A site that mixes greasy patches, exposed backbone and charges of both signs poses an awkward chemical problem: a binder must cover the hydrocarbon while finding partners for the polar groups it buries. Here that site belongs to a polymerase nucleotidyl transferase domain-containing protein from the PVC group, and the binder is a nanobody. Every structure and binding outcome below is computed rather than measured.

The target: MSADRTESTDLANVQRLARRFARECRDRFGARLRTLRLFGSAARGDWGPASDIDALVLLDSVSDPDTTWLVQRAFEIGVLENSIVLQPVIMTEDRFGELRARERLFAAEIDREGIDL

The starting nanobody: EVQLLESGGGLVQPGGSLRLSCAASGRVRRPFGRAWFRQAPGKERELVSEIDLLGKLNYADSVKGRFTISRDNSKNTLYLQMNSLKPEDTAVYYCNAFQVPFLDDYEYWGQGTLVTVSS

Co-folded model of the target and the binder:
């Protein structure tokens, strides 16, 4: 294990981990899942070991069981299996549309730099 | 729960300056953006400026070059330096925080501070 593995290999591992989470979300939610996008440093390619993996999860509606499953599964895949914080950001498609309409940087960043998973 | 409290508003002559402050209390876990909005009487609330968690900045065209948003993370405080004030800047200014939607609300608002620019 060498230091030169940490940058390019870690980003590839980050994206693989994010795609695994995405597959499980698609299996769990089906058509209710409207968008699943990687954003933040992992999407820009400047992710470092201290960075979280940020994933936008847009559902048609959000219930407490939905949130509980997403948070628990992200913790298991991220922290327990890989020692990386995977942070799902969960909201409805309508709520994200409101942020976009207000021109918030959060929505603009994801529209500009987000990677579909 | 996050509570936001604005201060620093007041009456100022055109061309003057004010600095608004917004102290946040409560557990602010991972805000995605901190922002100032304003609302003039009879108008809709509009975004004035935003700073995100990476320090990226956004300003409404009407305030570019005159207003500067900044933050002091050690005091959990957001600032808006307003220079070269114009009567059109008269409004109630609201502090806003957008936070990751775990078990908390997505968005928090302060109660507002009035800025009046009048000769």
């Amino acid at each position: 294990m060498s230091a030169d593995r940490t940058e390019s290999t870690d980003l590839a591992n980050v994206q693989r981990l994010a795609r695994r989470f995405a597959r499980e979300c698609r299996d769990r939610f089906g058509a209710r899942l409207r968008t699943l996008r990687l954003f933040g440093s992992a999407a820009r390619g400047d992710w470092g070991p201290a960075s979280d993996i940020d994933a936008l999860v847009l559902l048609d509606s959000v219930s407490d069981p939905d949130t509980t499953w997403l948070v628990q599964r992200a913790f298991e895949i991220g922290v327990l299996e890989n020692s990386i914080v995977l942070q799902p950001v969960i909201m409805t498609e309508d709520r994200f549309g409101e942020l976009r309409a207000r021109e918030r940087l959060f929505a603009a960043e994801i529209d500009r730099e987000g990677i579909d998973l | 729960e996050v509570q936001l409290l604005e201060s620093g508003g007041g009456l100022v002559q055109p061309g003057g300056s004010l600095r608004l402050s917004c102290a946040a209390s409560g557990r602010v876990r991972r805000p995605f953006g901190r922002a100032w909005f304003r609302q003039a009487p009879g108008k809709e609330r509009e975004l004035v400026s935003e700073i995100d968690l990476l320090g990226k900045l956004n300003y409404a065209d009407s305030v570019k070059g005159r207003f500067t948003i900044s933050r002091d993370n050690s005091k959990n405080t957001l600032y808006l330096q307003m220079n070269s004030l114009k009567p059109e800047d008269t409004a109630v200014y609201y502090c806003n925080a957008f936070q990751v939607p775990f078990l908390d609300d997505y968005e928090y608002w302060g109660q507002g501070t009035l800025v009046t620019v009048s000769s």

Residues are numbered sequentially along each chain, without antibody conventions. Both chains start with a D52, and other labels can coincide too, so watch whose residue is whose. Each step makes substitutions in the baseline, the best design so far.

Problem: Is the N58→K, L103→G variant predicted to hold the target as well as the starting design?

Solution: Yes, and far better. In CDR2, N58 only rests against target L105, while lysine also reaches target E103 and forms a salt bridge. In CDR3, L103 has no steady partner, but glycine makes a backbone-to-backbone hydrogen bond with target I90, a bond that binder Y106 gives up. Either substitution could drive the gain, and both enter the baseline.

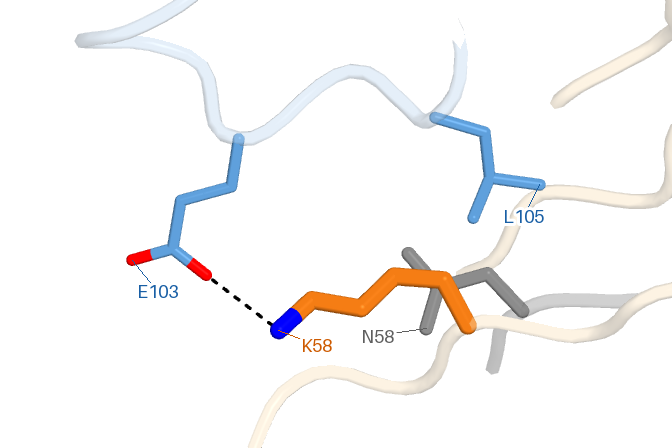
N58→K beside target E103 and L105, with the old side chain gray, the new one orange and target residues blue. Only one of the repeated predictions is pictured each time, with dashes for its possible hydrogen bonds; a bond that most other predictions lack is treated as absent in the text.

Problem: Does the D104→R, D105→P variant bind more tightly or more loosely than the baseline in the prediction?

Solution: Much more tightly. CDR3 position 104 trades a salt bridge with target R95 for contact with target V62, T67 and I90, plus a hydrogen bond to T67. Arginine's long stem and polar tip seem suited to this mixed patch. Proline covers target M91, where D105 had no steady contact. Both substitutions are carried forward.

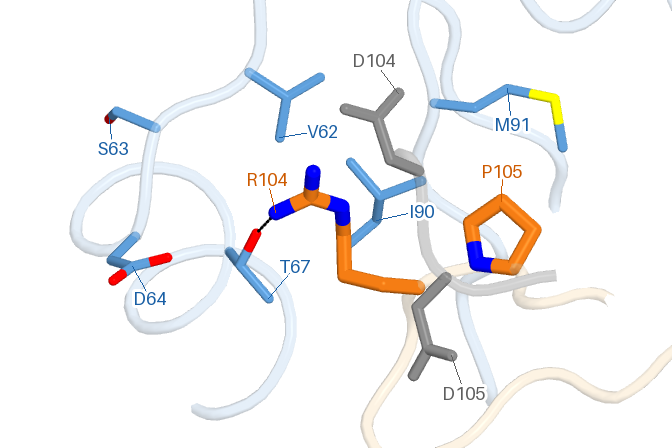
D104→R and D105→P near target V62, T67, I90 and M91, with the old binder laid onto the new pose.

Problem: Can the R30→L, K58→N variant out-bind the baseline in the model?

Solution: No, it falls far short. In CDR1, R30 forms a salt bridge with target D54 and hydrogen bonds to the backbone of target Q87 and P88. Leucine can do neither and finds no steady partner. Asparagine at 58 also swaps the salt bridge with target E103 for a backbone hydrogen bond. The baseline stays.

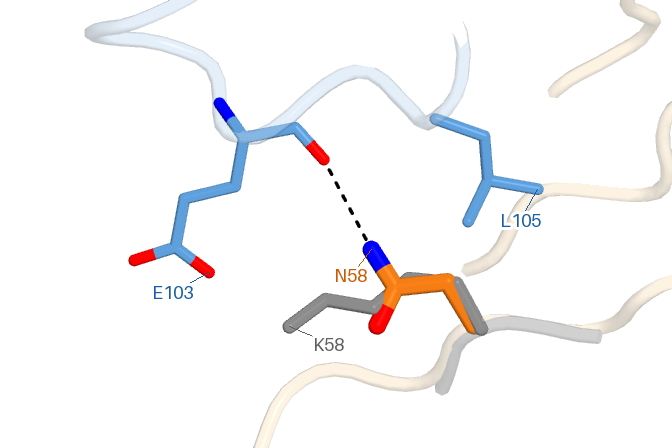
K58→N beside target E103 and L105.

Problem: With F98→W and R104→Y, is the nanobody expected to hold on as well as before?

Solution: No, far less well. In CDR3, F98 lies against target L99 and F106; the larger tryptophan keeps L99 but exchanges F106 for R95. Tyrosine only grazes the target's V62, T67 and I90 patch and loses the hydrogen bond there. Extra aromatic surface apparently helps little without a fit.

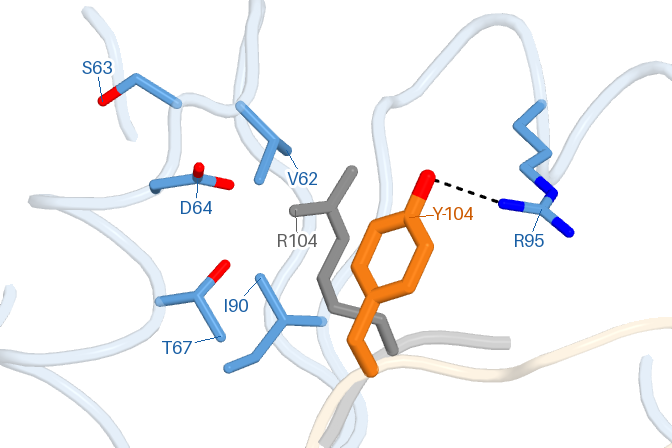
R104→Y near target V62, T67 and I90.

Problem: Do E50→Y and V100→Y tighten or loosen predicted binding?

Solution: They loosen it greatly, and no reliable pose emerges. In the baseline, E50 of CDR2 pairs with target R104 and hydrogen-bonds to the backbone of target L105, while V100 of CDR3 touches target V89. Lost charge or added bulk could be responsible.

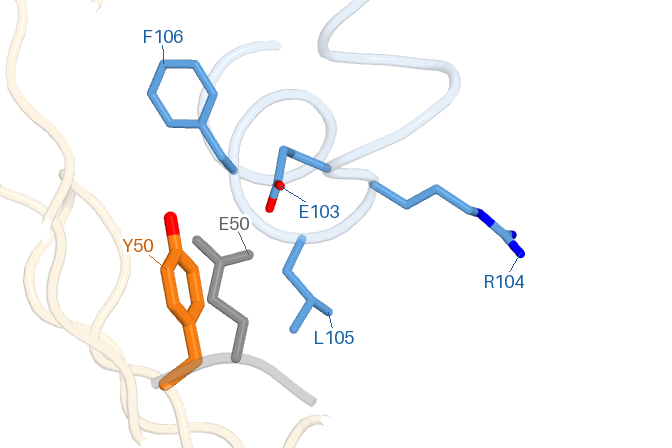
E50→Y with target E103, R104, L105 and F106.

Problem: Can E50→D with D52→L beat the baseline's computed binding?

Solution: No, it trails by a wide margin. The shorter acid keeps the salt bridge to target R104 and the bond to target L105. Leucine at CDR2 position 52 extends its contact from L105 to target F106 and E109. These local contacts do not explain the result, but binder R30 leaves target D54 and Q87, which suggests a shifted fit.

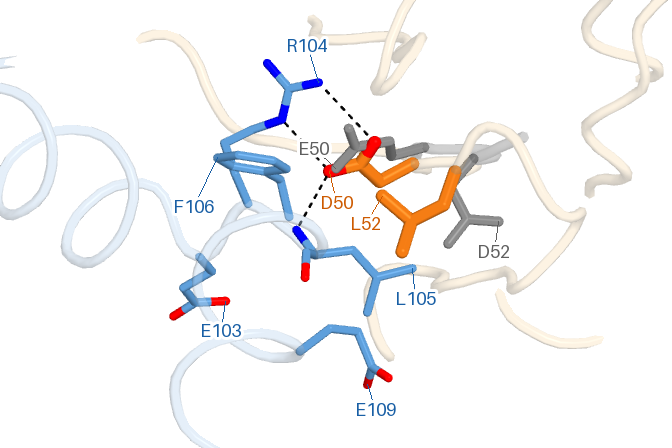
E50→D and D52→L near target R104, L105, F106 and E109.

Problem: Does the V100→A, Y106→K variant keep its modelled hold on the target?

Solution: No, it holds on less well. Alanine still touches target V89. In CDR3, Y106 only brushes target R95, and lysine, which shares that residue's charge, makes no steady contact. The cost may be indirect, since binder R30 and R104 both lose hydrogen bonds.

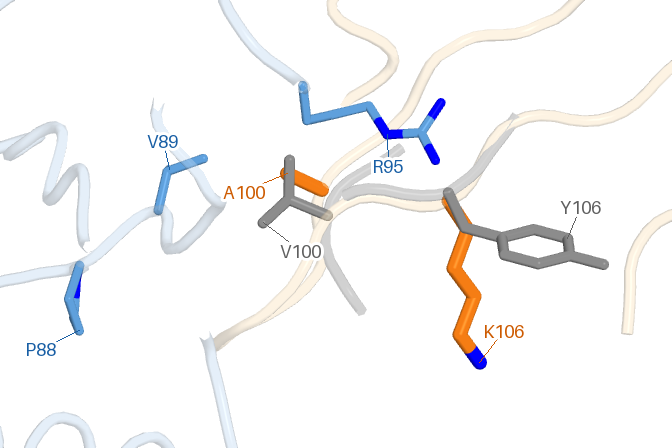
V100→A and Y106→K near target P88, V89 and R95.

Problem: Is binding predicted to be tighter or looser with F98→W and F102→R?

Solution: Much looser. Tryptophan again loses target F106, this time touching M91 and L99. CDR3 position 102 barely reaches target T67 and V71 with either side chain, and binder R30 loses its backbone bonds. Two setbacks with tryptophan hint that phenylalanine fits better, though neither isolates it.

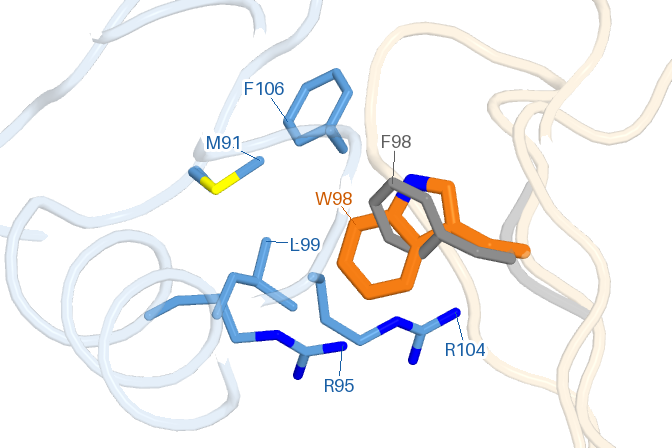
F98→W among target M91, L99 and F106.

Problem: Can the R30→Y, F102→Y variant outdo the baseline in predicted binding?

Solution: No, it lags far behind. Tyrosine at 30 merely skims target D52, giving up the salt bridge to target D54 and both backbone bonds. Contacts at 102 stay faint, so the missing arginine is the likelier cause.

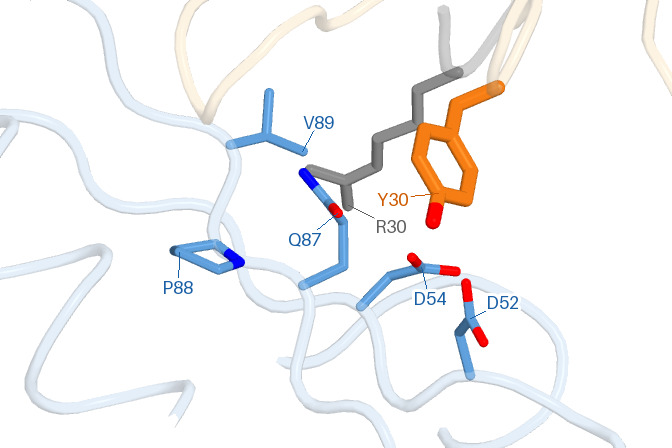
R30→Y near target D52, D54, Q87 and P88.

Problem: Is the F32→Y, E50→S variant expected to grip as well as the baseline?

Solution: No, it does far worse, with no dependable pose. F32 of CDR1 normally sits against target F39, V89 and F106, a greasy cluster where a hydroxyl may be unwelcome. Serine also removes the charge that pairs with target R104, so the causes cannot be separated.

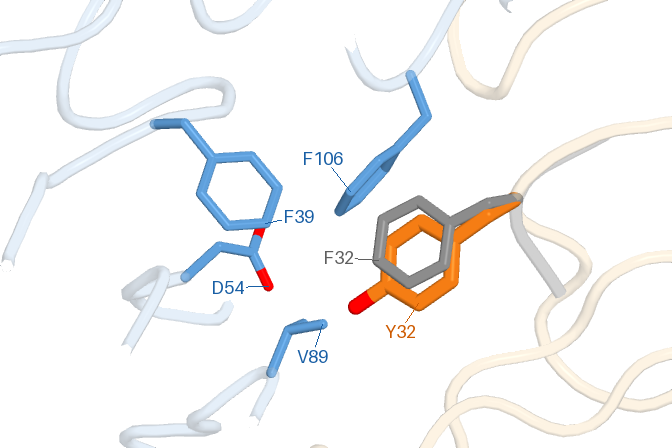
F32→Y near target F39, V89 and F106, with the variant laid onto the earlier pose.

Problem: Which way do R30→Q and P105→S move computed binding?

Solution: Sharply toward looser. Glutamine can donate hydrogen bonds, but it is shorter than arginine, uncharged, and finds no steady partner. Serine barely meets target M91, which proline covered, and neighboring binder R104 slips off its patch to pair with target D64. Proline may help hold that loop in shape.

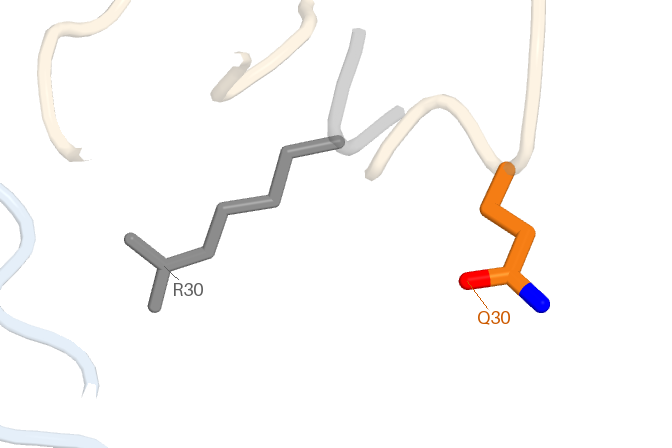
R30→Q, with the old binder laid onto the new pose and no target residue close enough to draw.

Problem: Can the L54→D, R104→H variant out-bind the baseline in the prediction?

Solution: No, it falls short. In CDR2, aspartate turns a glancing contact with target R44 into a salt bridge. Histidine, however, makes no steady contact where arginine reached target V62, T67 and I90, and binder R30 loses its backbone bonds. The new charge pair apparently cannot compensate.

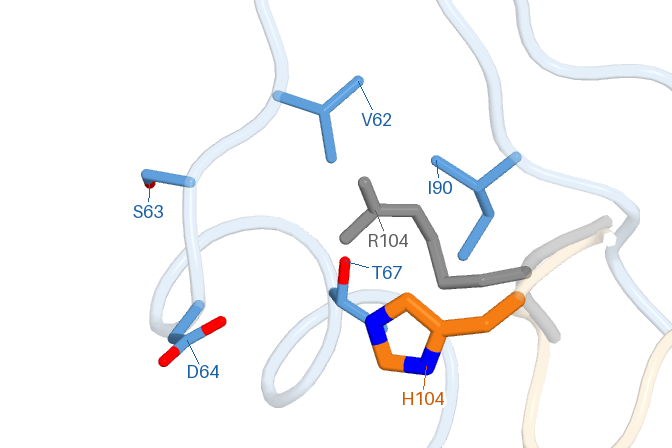
R104→H near target V62, T67 and I90.

Problem: Does the modelled hold survive R30→S and F98→L undiminished?

Solution: No, it weakens. Serine keeps none of arginine's links to target D54, Q87 and P88. Leucine retains target F106 but loses L99, suggesting that it covers this hydrophobic patch less fully than phenylalanine.

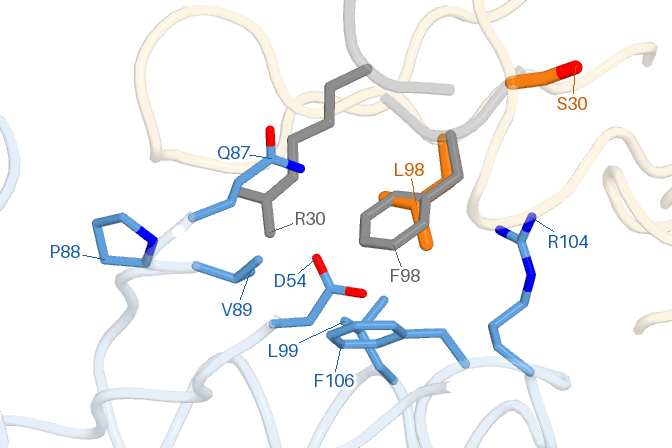
F98→L and R30→S with target D54, Q87, L99 and F106.

Problem: Is the R30→S, V100→S variant predicted to bind more tightly or more loosely?

Solution: Far more loosely. Position 30 again loses its partners. Serine at 100 still touches target V89, but offers a polar group to a hydrocarbon neighbor. That mismatch may add to the cost, as may binder R104 losing contact with target I90.

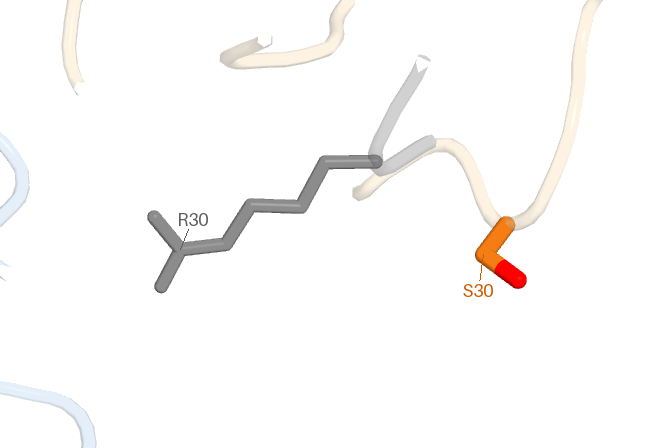
R30→S, with the old binder laid onto the new pose and no target residue near enough to show.

Problem: Can R30→M with G103→F surpass the baseline's expected binding?

Solution: No, it falls well below. Phenylalanine keeps the backbone bond to target I90 and adds contacts with target V71, Q87 and P88, so that bond does not require glycine. Methionine has length but no charge, and makes no steady contact. Losing arginine may mask any benefit from the ring.

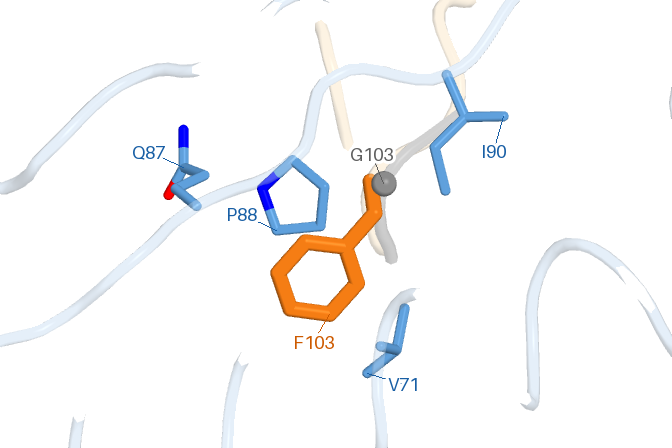
G103→F among target V71, Q87, P88 and I90.

Problem: Does the D52→E, N96→S variant hold on as well as the baseline in the model?

Solution: No, much less well, and its pose is uncertain. Binder D52 rests on target L105, and a longer acid might approach the like charge of target E109. Serine may also be too short to replace the hydrogen bond from N96 of CDR3 to target R104.

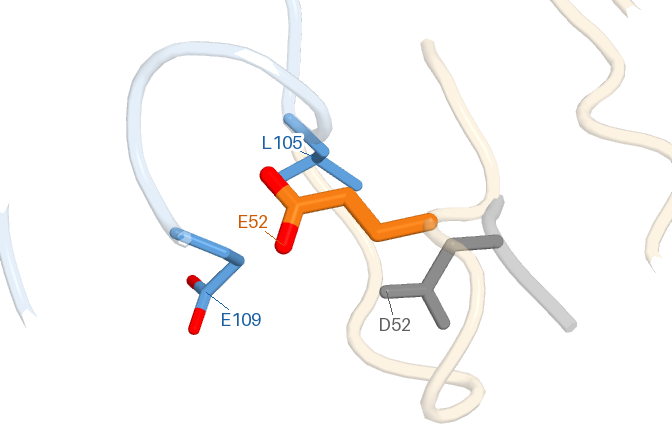
D52→E near target L105 and E109, with the variant laid onto the earlier pose.

Problem: Do K56→R and P105→L make predicted binding tighter or looser?

Solution: Looser by a large margin. In CDR2, K56 touches target L105 and pairs with target E109, close to positive target R112. Arginine adds a salt bridge to target E113, but leaves L105 and also nears positive target R44. Leucine loses proline's contact with target M91, and binder R30's backbone bonds disappear.

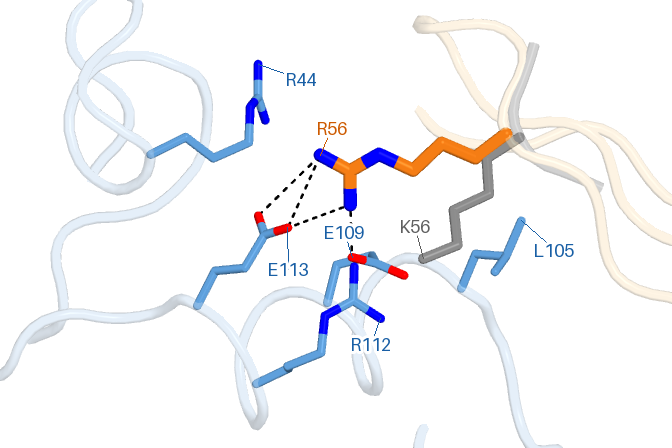
K56→R among target R44, E109, R112 and E113.

Problem: Can the K56→N, K58→H variant out-bind the baseline in the computation?

Solution: Yes, it can, despite losing two salt bridges. Asparagine barely touches target L105 and gives up target E109, but removes the positive charge beside target R112. Histidine stays against target E103 and L105 without the ion pair. Reduced repulsion or a better-fitting ring could explain the gain. Both substitutions join the baseline.

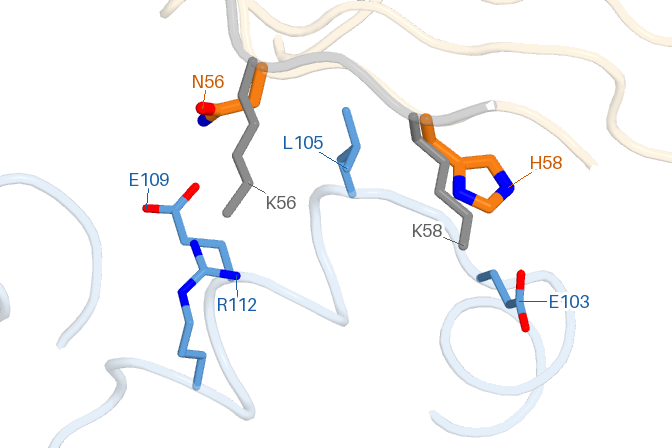
K58→H and K56→N with target E103, L105, E109 and R112.

Problem: With E50→F and H58→K, is the hold predicted to stay as good?

Solution: No, it is far poorer, and no trustworthy pose appears. Phenylalanine cannot pair with target R104 or bond to the backbone of target L105. Lysine replaces the histidine against target E103 and L105, but earlier baselines accommodate it, so suspicion falls mainly on position 50.

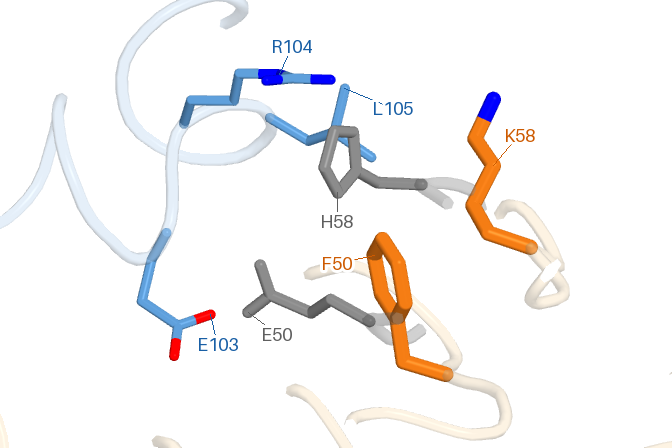
E50→F and H58→K near target E103, R104 and L105.

The best design overall carries K56→N, N58→H, L103→G, D104→R and D105→P. It is predicted to bind far better than the start, with a confidently modelled interface.

Its sequence: EVQLLESGGGLVQPGGSLRLSCAASGRVRRPFGRAWFRQAPGKERELVSEIDLLGNLHYADSVKGRFTISRDNSKNTLYLQMNSLKPEDTAVYYCNAFQVPFGRPYEYWGQGTLVTVSS

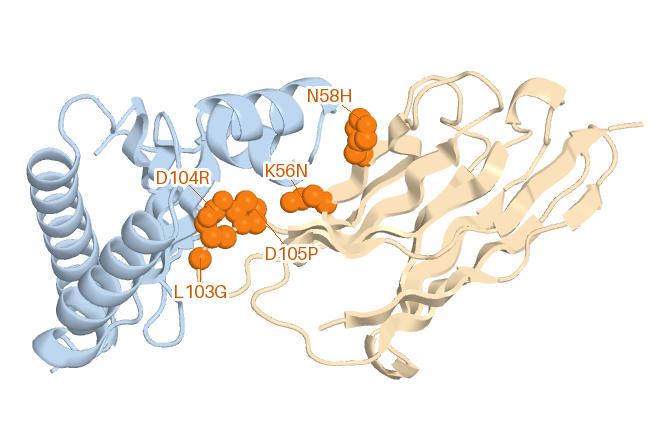
The whole final complex, target pale blue and binder pale orange, with side chains that differ from the start as orange spheres.

So what does this target want? With substitutions always tested in pairs, each preference is an inference. The predictions favor arginine at binder position 30, reaching target D54 and the nearby backbone, and glutamate at 50, facing target R104. Binder N96 and E107 also engage that arginine, and E107 pairs with target R95 and R102 as well. The greasy patches appear to suit phenylalanine at binder 32 and 98 and valine at 100.

Along CDR3, the predictions favor a backbone bond from 103 to target I90, a long arginine at 104 across target V62, T67 and I90, and proline at 105 over target M91. In CDR2, they favor neutral asparagine at 56 together with histidine at 58. They argue against replacing binder R30, removing the acid at 50, enlarging the buried rings, or adding salt bridges at the expense of the existing fit.